# Reviewing a minibinder against a Rubrobacteraceae RNA methyltransferase

This site on an RNA methyltransferase from Rubrobacteraceae posed a mixed chemical problem. Aliphatic and aromatic side chains on its helices lay beside an arginine and a loop with exposed backbone groups, so a binder had to cover greasy surface without leaving buried polar atoms unpaired.

Target sequence: MISLKRLAKLKQKKYRERERRFLAEGALLVREAPYPPEHLFEDEASVRRLSSLTTPSGPVAVFPFLDLSQEELLRCRDRLALLHGVQDPGNVGTVIRSAHAFGAGVALSRGCADLYNPKTVRATMGSIFRVPLAREVEPPEFLRRAREAGFAPVAAVAAGGASPGSLPAGRLVIVVGSEGSGLPEEVVSACETSVTIPAEAHSLNAAVAASILLYAAYSRVLT

Starting binder, a 65-residue helical design: MSEFEKLDERLKSLPSEDQEEVLDLFVEALKENRDKLGVGDEGQMKQALKDFSAAFETLDEEKEQ

Co-folded model of the target and the binder:
């Protein structure tokens, strides 16, 4: 028998990692899962205890972790986004939604917002259950493995990159950095090419940049 | 300043909840328009710009209700 006290600890990263479980809250979010949760709580008392929202309406569900190994991710999709150091849960969630829309997978570097943070999970709007995901990757090593698997890594840079219309048609990893720091030189050097959205001398929000580039990559396949 | 920069600055000026809603609306617009592409780089970026701009218009309309 599992206690609500133990499950309520899943609001904290330490206990999510220990249990290899996360909380999903909201009827629409839970409904997006392609399989039943391990636990589902709909009653007011349980929901109030488990919820991370100010005015919860539930349900709250418990799911096992969904993320793949790097090797598994590289086998699942021909288009990937690698996020480097994107710390905002909303931005991470938005990129996962865009990857869902455009048939891509997502790799999160060490330093990104936690995939299973309740805010990140909510921001995916259910795409967390559909998108192949890897987390805690080391970007230079991940990009080396991706090249070995036939992917072309492309660094999103604020200036000096090629136009998005020149993105390779084959297997592709789009690498997007934090808004403030961008991508370290070692990560850019691990990429074959660079791309720049026409936003002169100013980096865009990371979720905006990633969404535009996934869209551009998807559009090339259709033409 | 490019049109993308203007919209990005407008995004950053919004409260956190509104930023999240604009991003959600933007992704939905990109998804809906993914099959309506003109050929070439200019058409793709023009459509992305329209979708980003439309997200703000939708947010404004929702706030007027």
């Amino acid at each position: 028998m599992i206690s609500l006290k133990r499950l309520a600890k899943l609001k904290q990263k330490k206990y999510r990692e220990r249990e290899r479980r996360f909380l999903a809250e909201g009827a629409l979010l839970v409904r997006e899962a392609p399989y039943p949760p391990e636990h589902l709580f709909e009653d007011e008392a349980s929901v109030r205890r488990l919820s991370s929202l100010t005015t919860p309406s539930g349900p709250v569900a418990v799911f096992p972790f969904l993320d793949l190994s790097q090797e598994e991710l590289l086998r699942c999709r021909d288009r990937l986004a690698l996020l480097h150091g994107v710390q905002d849960p909303g931005n991470v969630g938005t990129v996962i939604r865009s990857a869902h829309a455009f048939g891509a997978g997502v790799a999160l570097s060490r330093g990104c917002a936690d995939l299973y943070n309740p805010k990140t999970v909510r921001a995916t709007m259910g795409s967390i259950f559909r998108v192949p995901l890897a987390r805690e990757v080391e970007p230079p090593e991940f990009l080396r493995r991706a090249r070995e698997a036939g992917f072309a890594p492309v660094a999103a840079v604020a200036a000096g990159g090629a136009s998005p219309g020149s993105l390779p048609a084959g297997r592709l990893v789009i690498v997007v950095g934090s808004e403030g720091s961008g991508l370290p030189e070692e990560v850019v050097s691990a990429c074959e090419t660079s791309v720049t959205i026409p936003a002169e001398a100013h980096s865009l929000n990371a979720a905006v940049a990633a969404s535009i580039l996934l869209y551009a990559a998807y559009s090339r396949v259709l033409t | 300043m490019s049109e993308f920069e203007k919209l990005d600055e407008r995004l950053k000026s919004l409260p956190s909840e509104d930023q999240e809603e604009v991003l959600d609306l933007f992704v939905e617009a990109l998804k809906e328009n993914r099959d309506k592409l003109g050929v070439g780089d200019e058409g793709q970026m023009k459509q992305a710009l329209k979708d980003f701009s439309a997200a703000f218009e939708t947010l404004d309309e929702e706030k007027e209700q």

Every structure and outcome described here came from computation, and none was measured. Each round mutated the parent sequence, meaning the best design up to that point. Residues belong to the binder unless identified as the target's.

## Round 1: L to S at position 37, Q to W at position 47, F to W at position 52

Per the model, these mutations probably lowered affinity sharply, and they were dropped. Loop residue L37 had rested on target Y215, while in helix 3, Q47 had grazed that ring and F52 had met target V208. The variant could not be placed reliably, so its contacts offered no explanation.

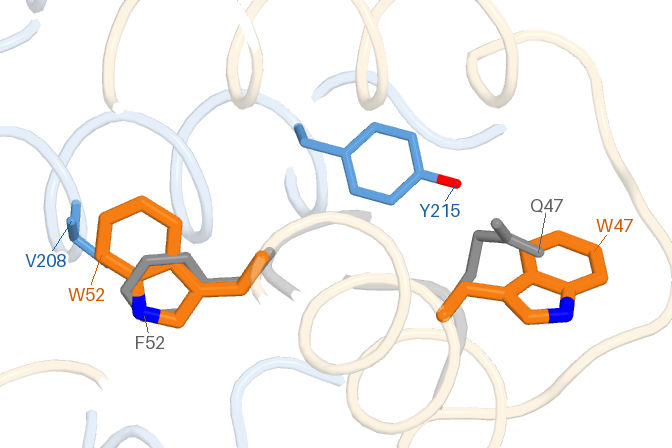
F to W at position 52 and Q to W at position 47, with old side chains gray, new ones orange, and target V208 and Y215 blue. Here and below, any dashes link polar atoms that lie close in one sampled model; only those that persist from model to model count as bonds in the text.

## Round 2: L to K at position 23, D to N at position 24, R to K at position 34

This variant was expected to bind far less avidly than the parent sequence and was discarded. D24 had paired with target R97, and R34 had reached target A101, F102 and Y218. No dependable pose emerged, but L23 in helix 2 had lain near target A207 and V208, where a charge may have been costly.

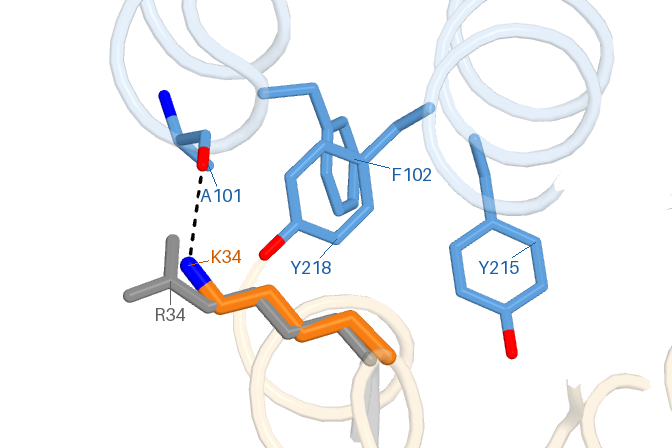
R to K at position 34, with target A101, F102 and Y218.

## Round 3: L to N at position 30

For predicted binding, this mutation was highly detrimental, and the parent sequence stayed. L30 in helix 2 had nestled against target F102, S211 and Y215. The variant's placement was uncertain, but an amide plausibly made a poor substitute for leucine between two aromatic rings.

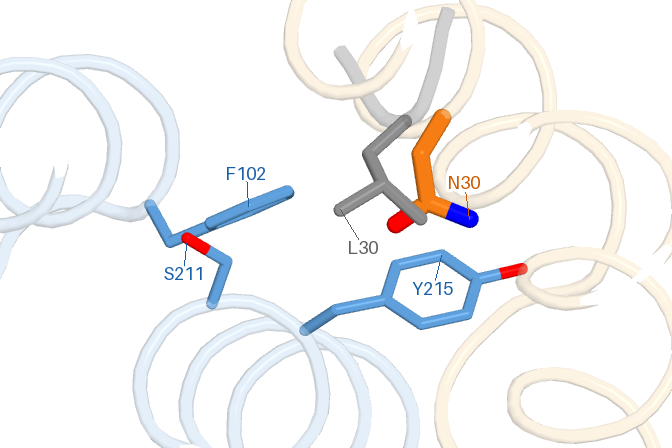
L to N at position 30, overlaid on the parent's pose, with target F102, S211 and Y215.

## Round 4: Q to L at position 44

The leucine variant was predicted to outbind the parent sequence and replaced it. In helix 3, Q44 had touched target S219, whereas L44 lay against target Y215 and A216, probably burying more nonpolar surface. Elsewhere, D35 gained a hydrogen bond to target Y218, and E5 lost one to the target's H202 backbone.

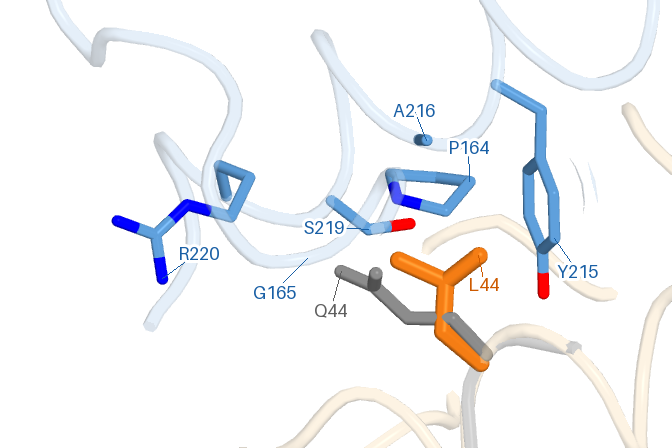
Q to L at position 44, with target Y215, A216 and S219.

## Round 5: E to Q at position 5, E to Q at position 20, R to K at position 34

According to the model, this trio probably boosted affinity, and it was carried forward. E5 in helix 1 had sat near target E200, so neutral Q5, resting on target H202, may have relieved repulsion. Position 20 traded a salt bridge with target K119 for contact with target G90 and a hydrogen bond to target T94. K34 preserved the arginine's contacts. The individual contributions remained unresolved.

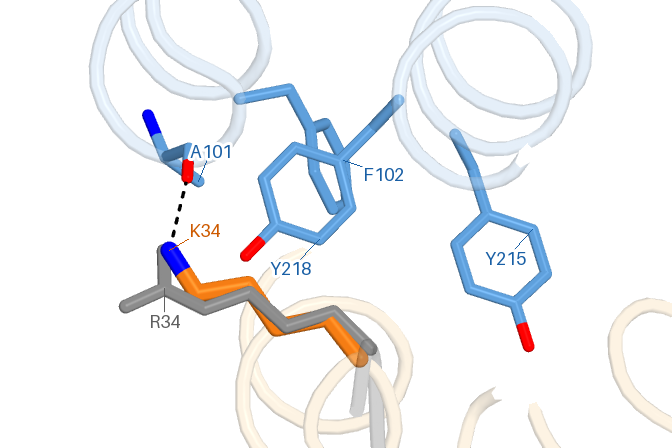
R to K at position 34, with target A101, F102 and Y218.

## Round 6: E to K at position 9, D to N at position 24, K to E at position 31, L to I at position 37

This binder was expected to bind more avidly and became the parent sequence. E31 in helix 2 stayed against target A101 and formed a salt bridge with target R97, while positions 24 and 28 lost theirs. Position 9 still touched target H202, and position 37 let go of target S219 and L222. Reversing a positive charge near the arginine may have helped, though it was not tested alone.

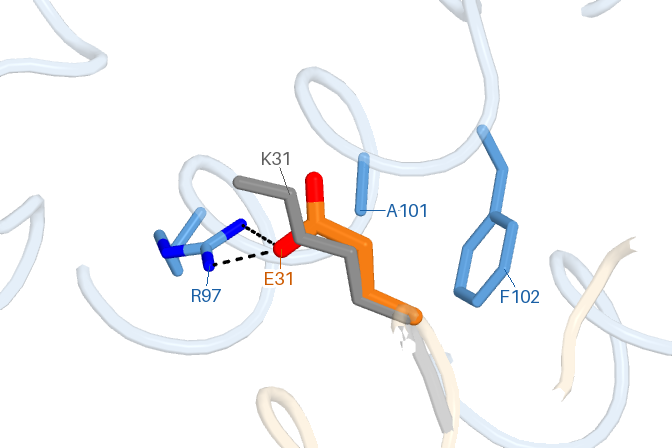
K to E at position 31, with target R97, A101 and F102.

## Round 7: L to Q at position 30, K to Q at position 34, L to Y at position 44, F to L at position 52

This set was severely detrimental to modelled binding and was rejected. Q30 kept leucine's neighbors but, as in round 3, put an amide among them. Q34 lost the hydrogen bond to the target's A101 backbone, and L52 only brushed target V208. New hydrogen bonds from Y44 to the target backbone at P164 and G165 apparently could not compensate.

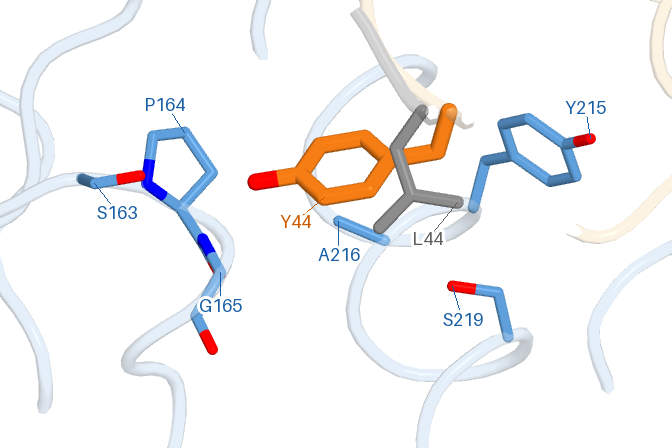
L to Y at position 44, with target P164, G165 and A216.

## Round 8: A to F at position 29, V to T at position 39, M to L at position 45

In the prediction, this variant roughly matched the parent sequence, which was retained. Positions 29 and 39 had no lasting target contact before or after. L45 in helix 3 lost target I212 but still covered target P164 and P198, which perhaps sufficed.

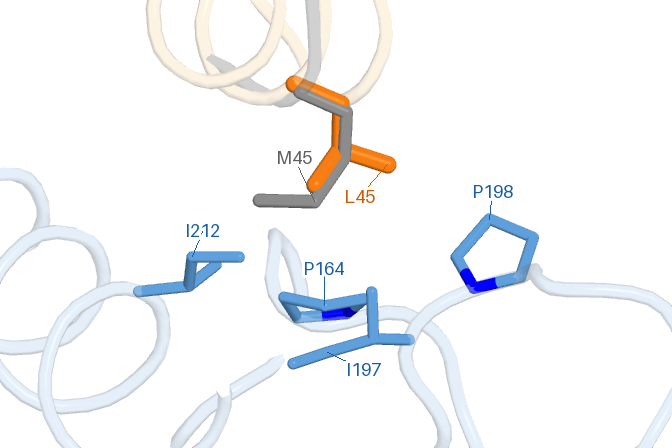
M to L at position 45, with target P164, P198 and I212.

## Round 9: S to T at position 2, Q to M at position 5, K to H at position 34, M to H at position 45

The model indicated that these mutations probably reduced affinity, and none was kept. T2 and M5 maintained the earlier contacts with the target loop. H34, however, left target A101 and F102 to lie on target Y215 and Y218, while H45 held only target P198. These losses made the histidines the likelier causes.

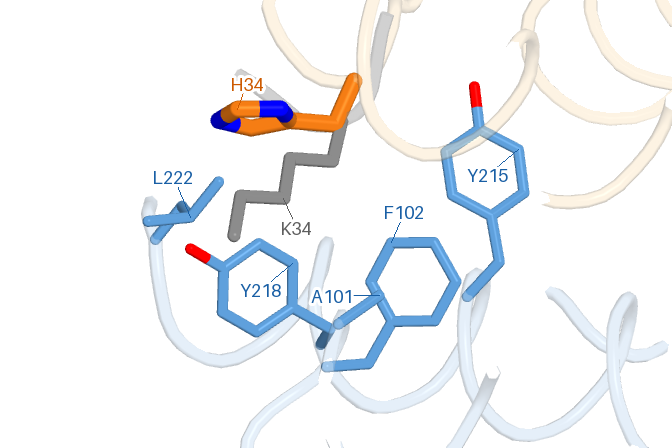
K to H at position 34, with target A101, F102, Y215 and Y218.

## Round 10: L to F at position 30

With phenylalanine here, the binder was expected to bind less avidly than the parent sequence, so leucine stayed. F30 still met target F102 and Y215 but exchanged target S211 for I212. S2, F4 and K12 each lost a contact, suggesting that the larger ring shifted the binder in its seat.

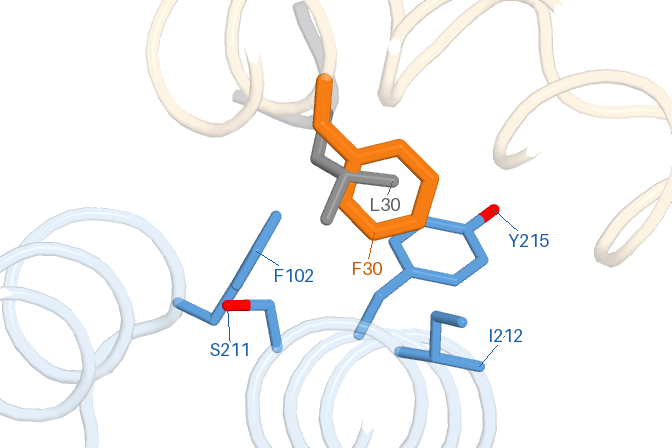
L to F at position 30, with target F102, S211, I212 and Y215.

## Round 11: L to V at position 23, E to R at position 31, L to I at position 44, M to V at position 45

For computed binding, this combination was detrimental, and it was set aside. R31 replaced the salt bridge to target R97 with a like charge, a plausible penalty. V45 also lost target I212, and position 23 moved from target A207 to T94 and V208. I44 kept leucine's partners.

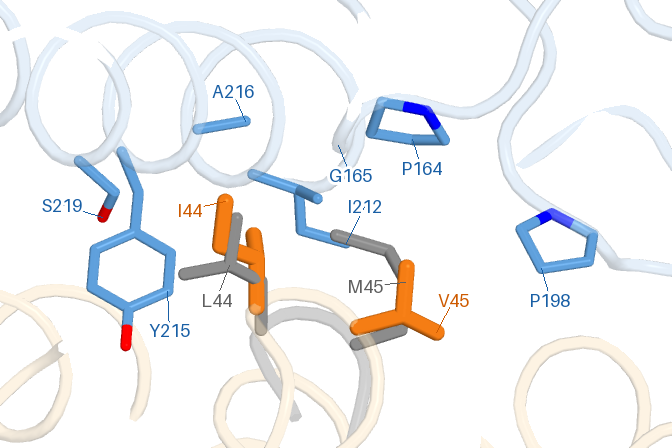
L to I at position 44 and M to V at position 45, with target P164, P198, I212 and Y215.

## Round 12: F to H at position 4, E to L at position 31, K to R at position 34

This variant was predicted to underperform the parent sequence by a wide margin and was dropped. F4 had covered target I197, A199 and I212, whereas the more polar H4 made only glancing contacts. L31 could not pair with target R97, and R34 lost target A101 and F102. Arginine had reached both in earlier designs, so the other two mutations seemed more suspect.

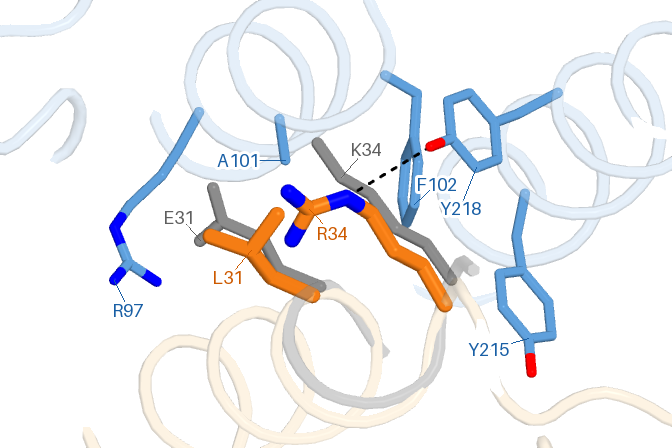
K to R at position 34 and E to L at position 31, with target R97, A101 and Y218.

## Round 13: D to G at position 41

Per the model, glycine probably left affinity about unchanged, and it was not adopted. D41 in helix 3 had leaned on target G165, which G41 scarcely reached, suggesting that this contact contributed little.

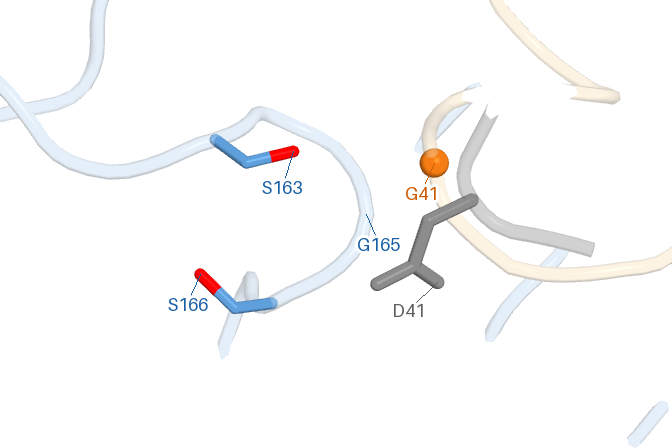
D to G at position 41, with target S163, G165 and S166.

## Round 14: Q to D at position 5, K to H at position 12, L to V at position 23, L to F at position 30

This binder was expected to bind much less avidly than the parent sequence and was discarded. D5 put an acid back beside target E200, H12 lost the hydrogen bond to the target's S203 backbone, and V23 left target A207. As in round 10, F30 lost target S211, and F4 lost target I197, now along with I212. Several penalties may have added up.

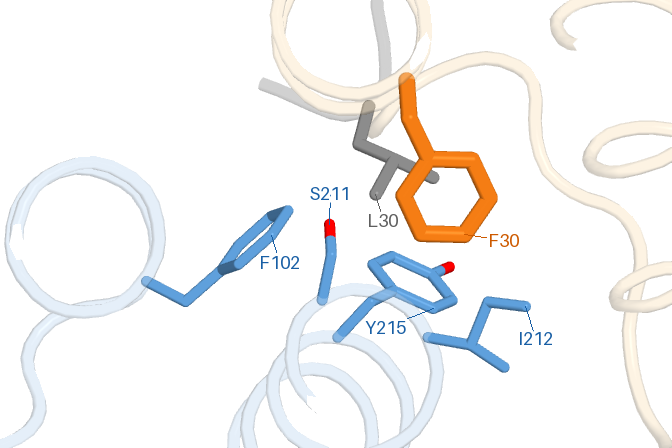
L to F at position 30, with target F102, S211, I212 and Y215.

## Round 15: E to D at position 28

For predicted binding, this mutation was essentially neutral, and the parent sequence stood. E28 in helix 2 had lacked a steady partner, whereas D28 formed a salt bridge with target R97. With E31 already paired there, a second acid perhaps added little.

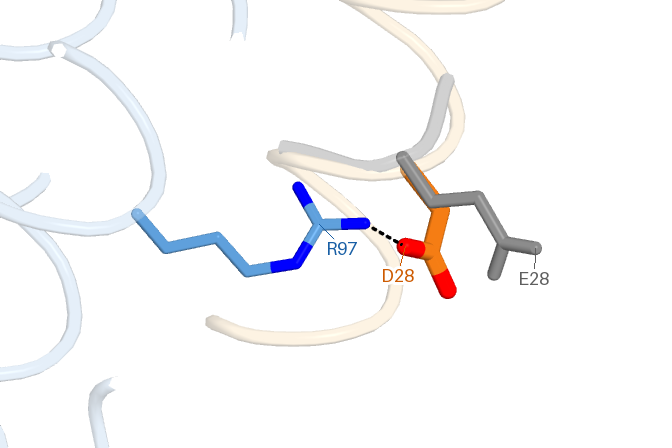
E to D at position 28, with target R97.

## Round 16: E to M at position 21, E to D at position 28, M to L at position 45

As modelled, this variant about matched the parent sequence and was not kept. Position 21 stayed off the target, D28 again paired with target R97, and L45 again held target P164 and P198 without I212. This agreed with rounds 8 and 15.

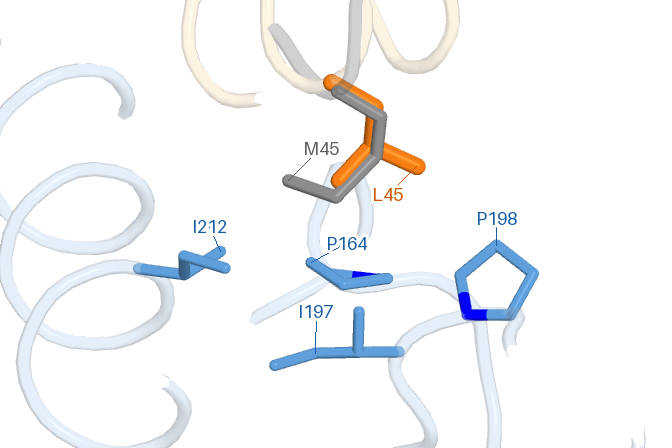
M to L at position 45, with target P164, P198 and I212.

## The mutations carried forward

The best design was the round 6 variant, which included the mutations from rounds 4 and 5. Its predicted binding was far better than the starting binder's, and its interface was modelled with confidence.

Final sequence: MSEFQKLDKRLKSLPSEDQQEVLNLFVEALEENKDKIGVGDEGLMKQALKDFSAAFETLDEEKEQ

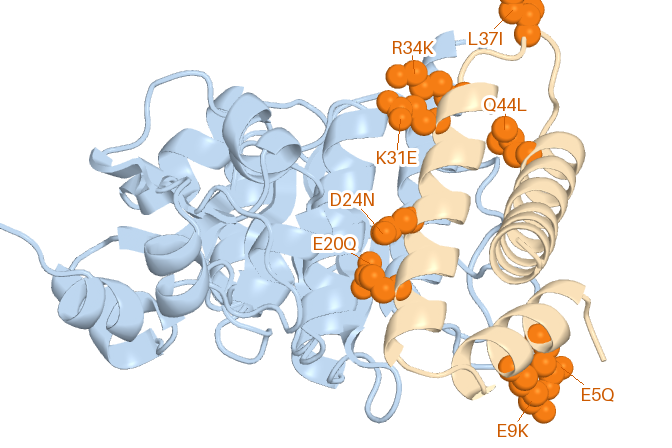
The final complex, with the target pale blue, the binder pale orange and the mutated side chains as orange spheres.

## What this target wants from a binder

The predictions favored leucine at position 30, against target F102, S211 and Y215, and at position 44, against target Y215 and A216. Single mutations supported both choices.

Grouped mutations gave more tentative support to an acid at position 31 for target R97, a long basic side chain at 34 for the target's A101 backbone, and a neutral residue at 5 near target E200. They also pointed to keeping the nonpolar F4 and F52, the backbone-bonding K12, and methionine or leucine at 45. D8, F26 and V27 contacted the target but were never varied.

Position 41 tolerated glycine, and a second salt bridge to target R97 brought no clear gain. Above all, the predictions argued against an amide or a bulky ring at position 30.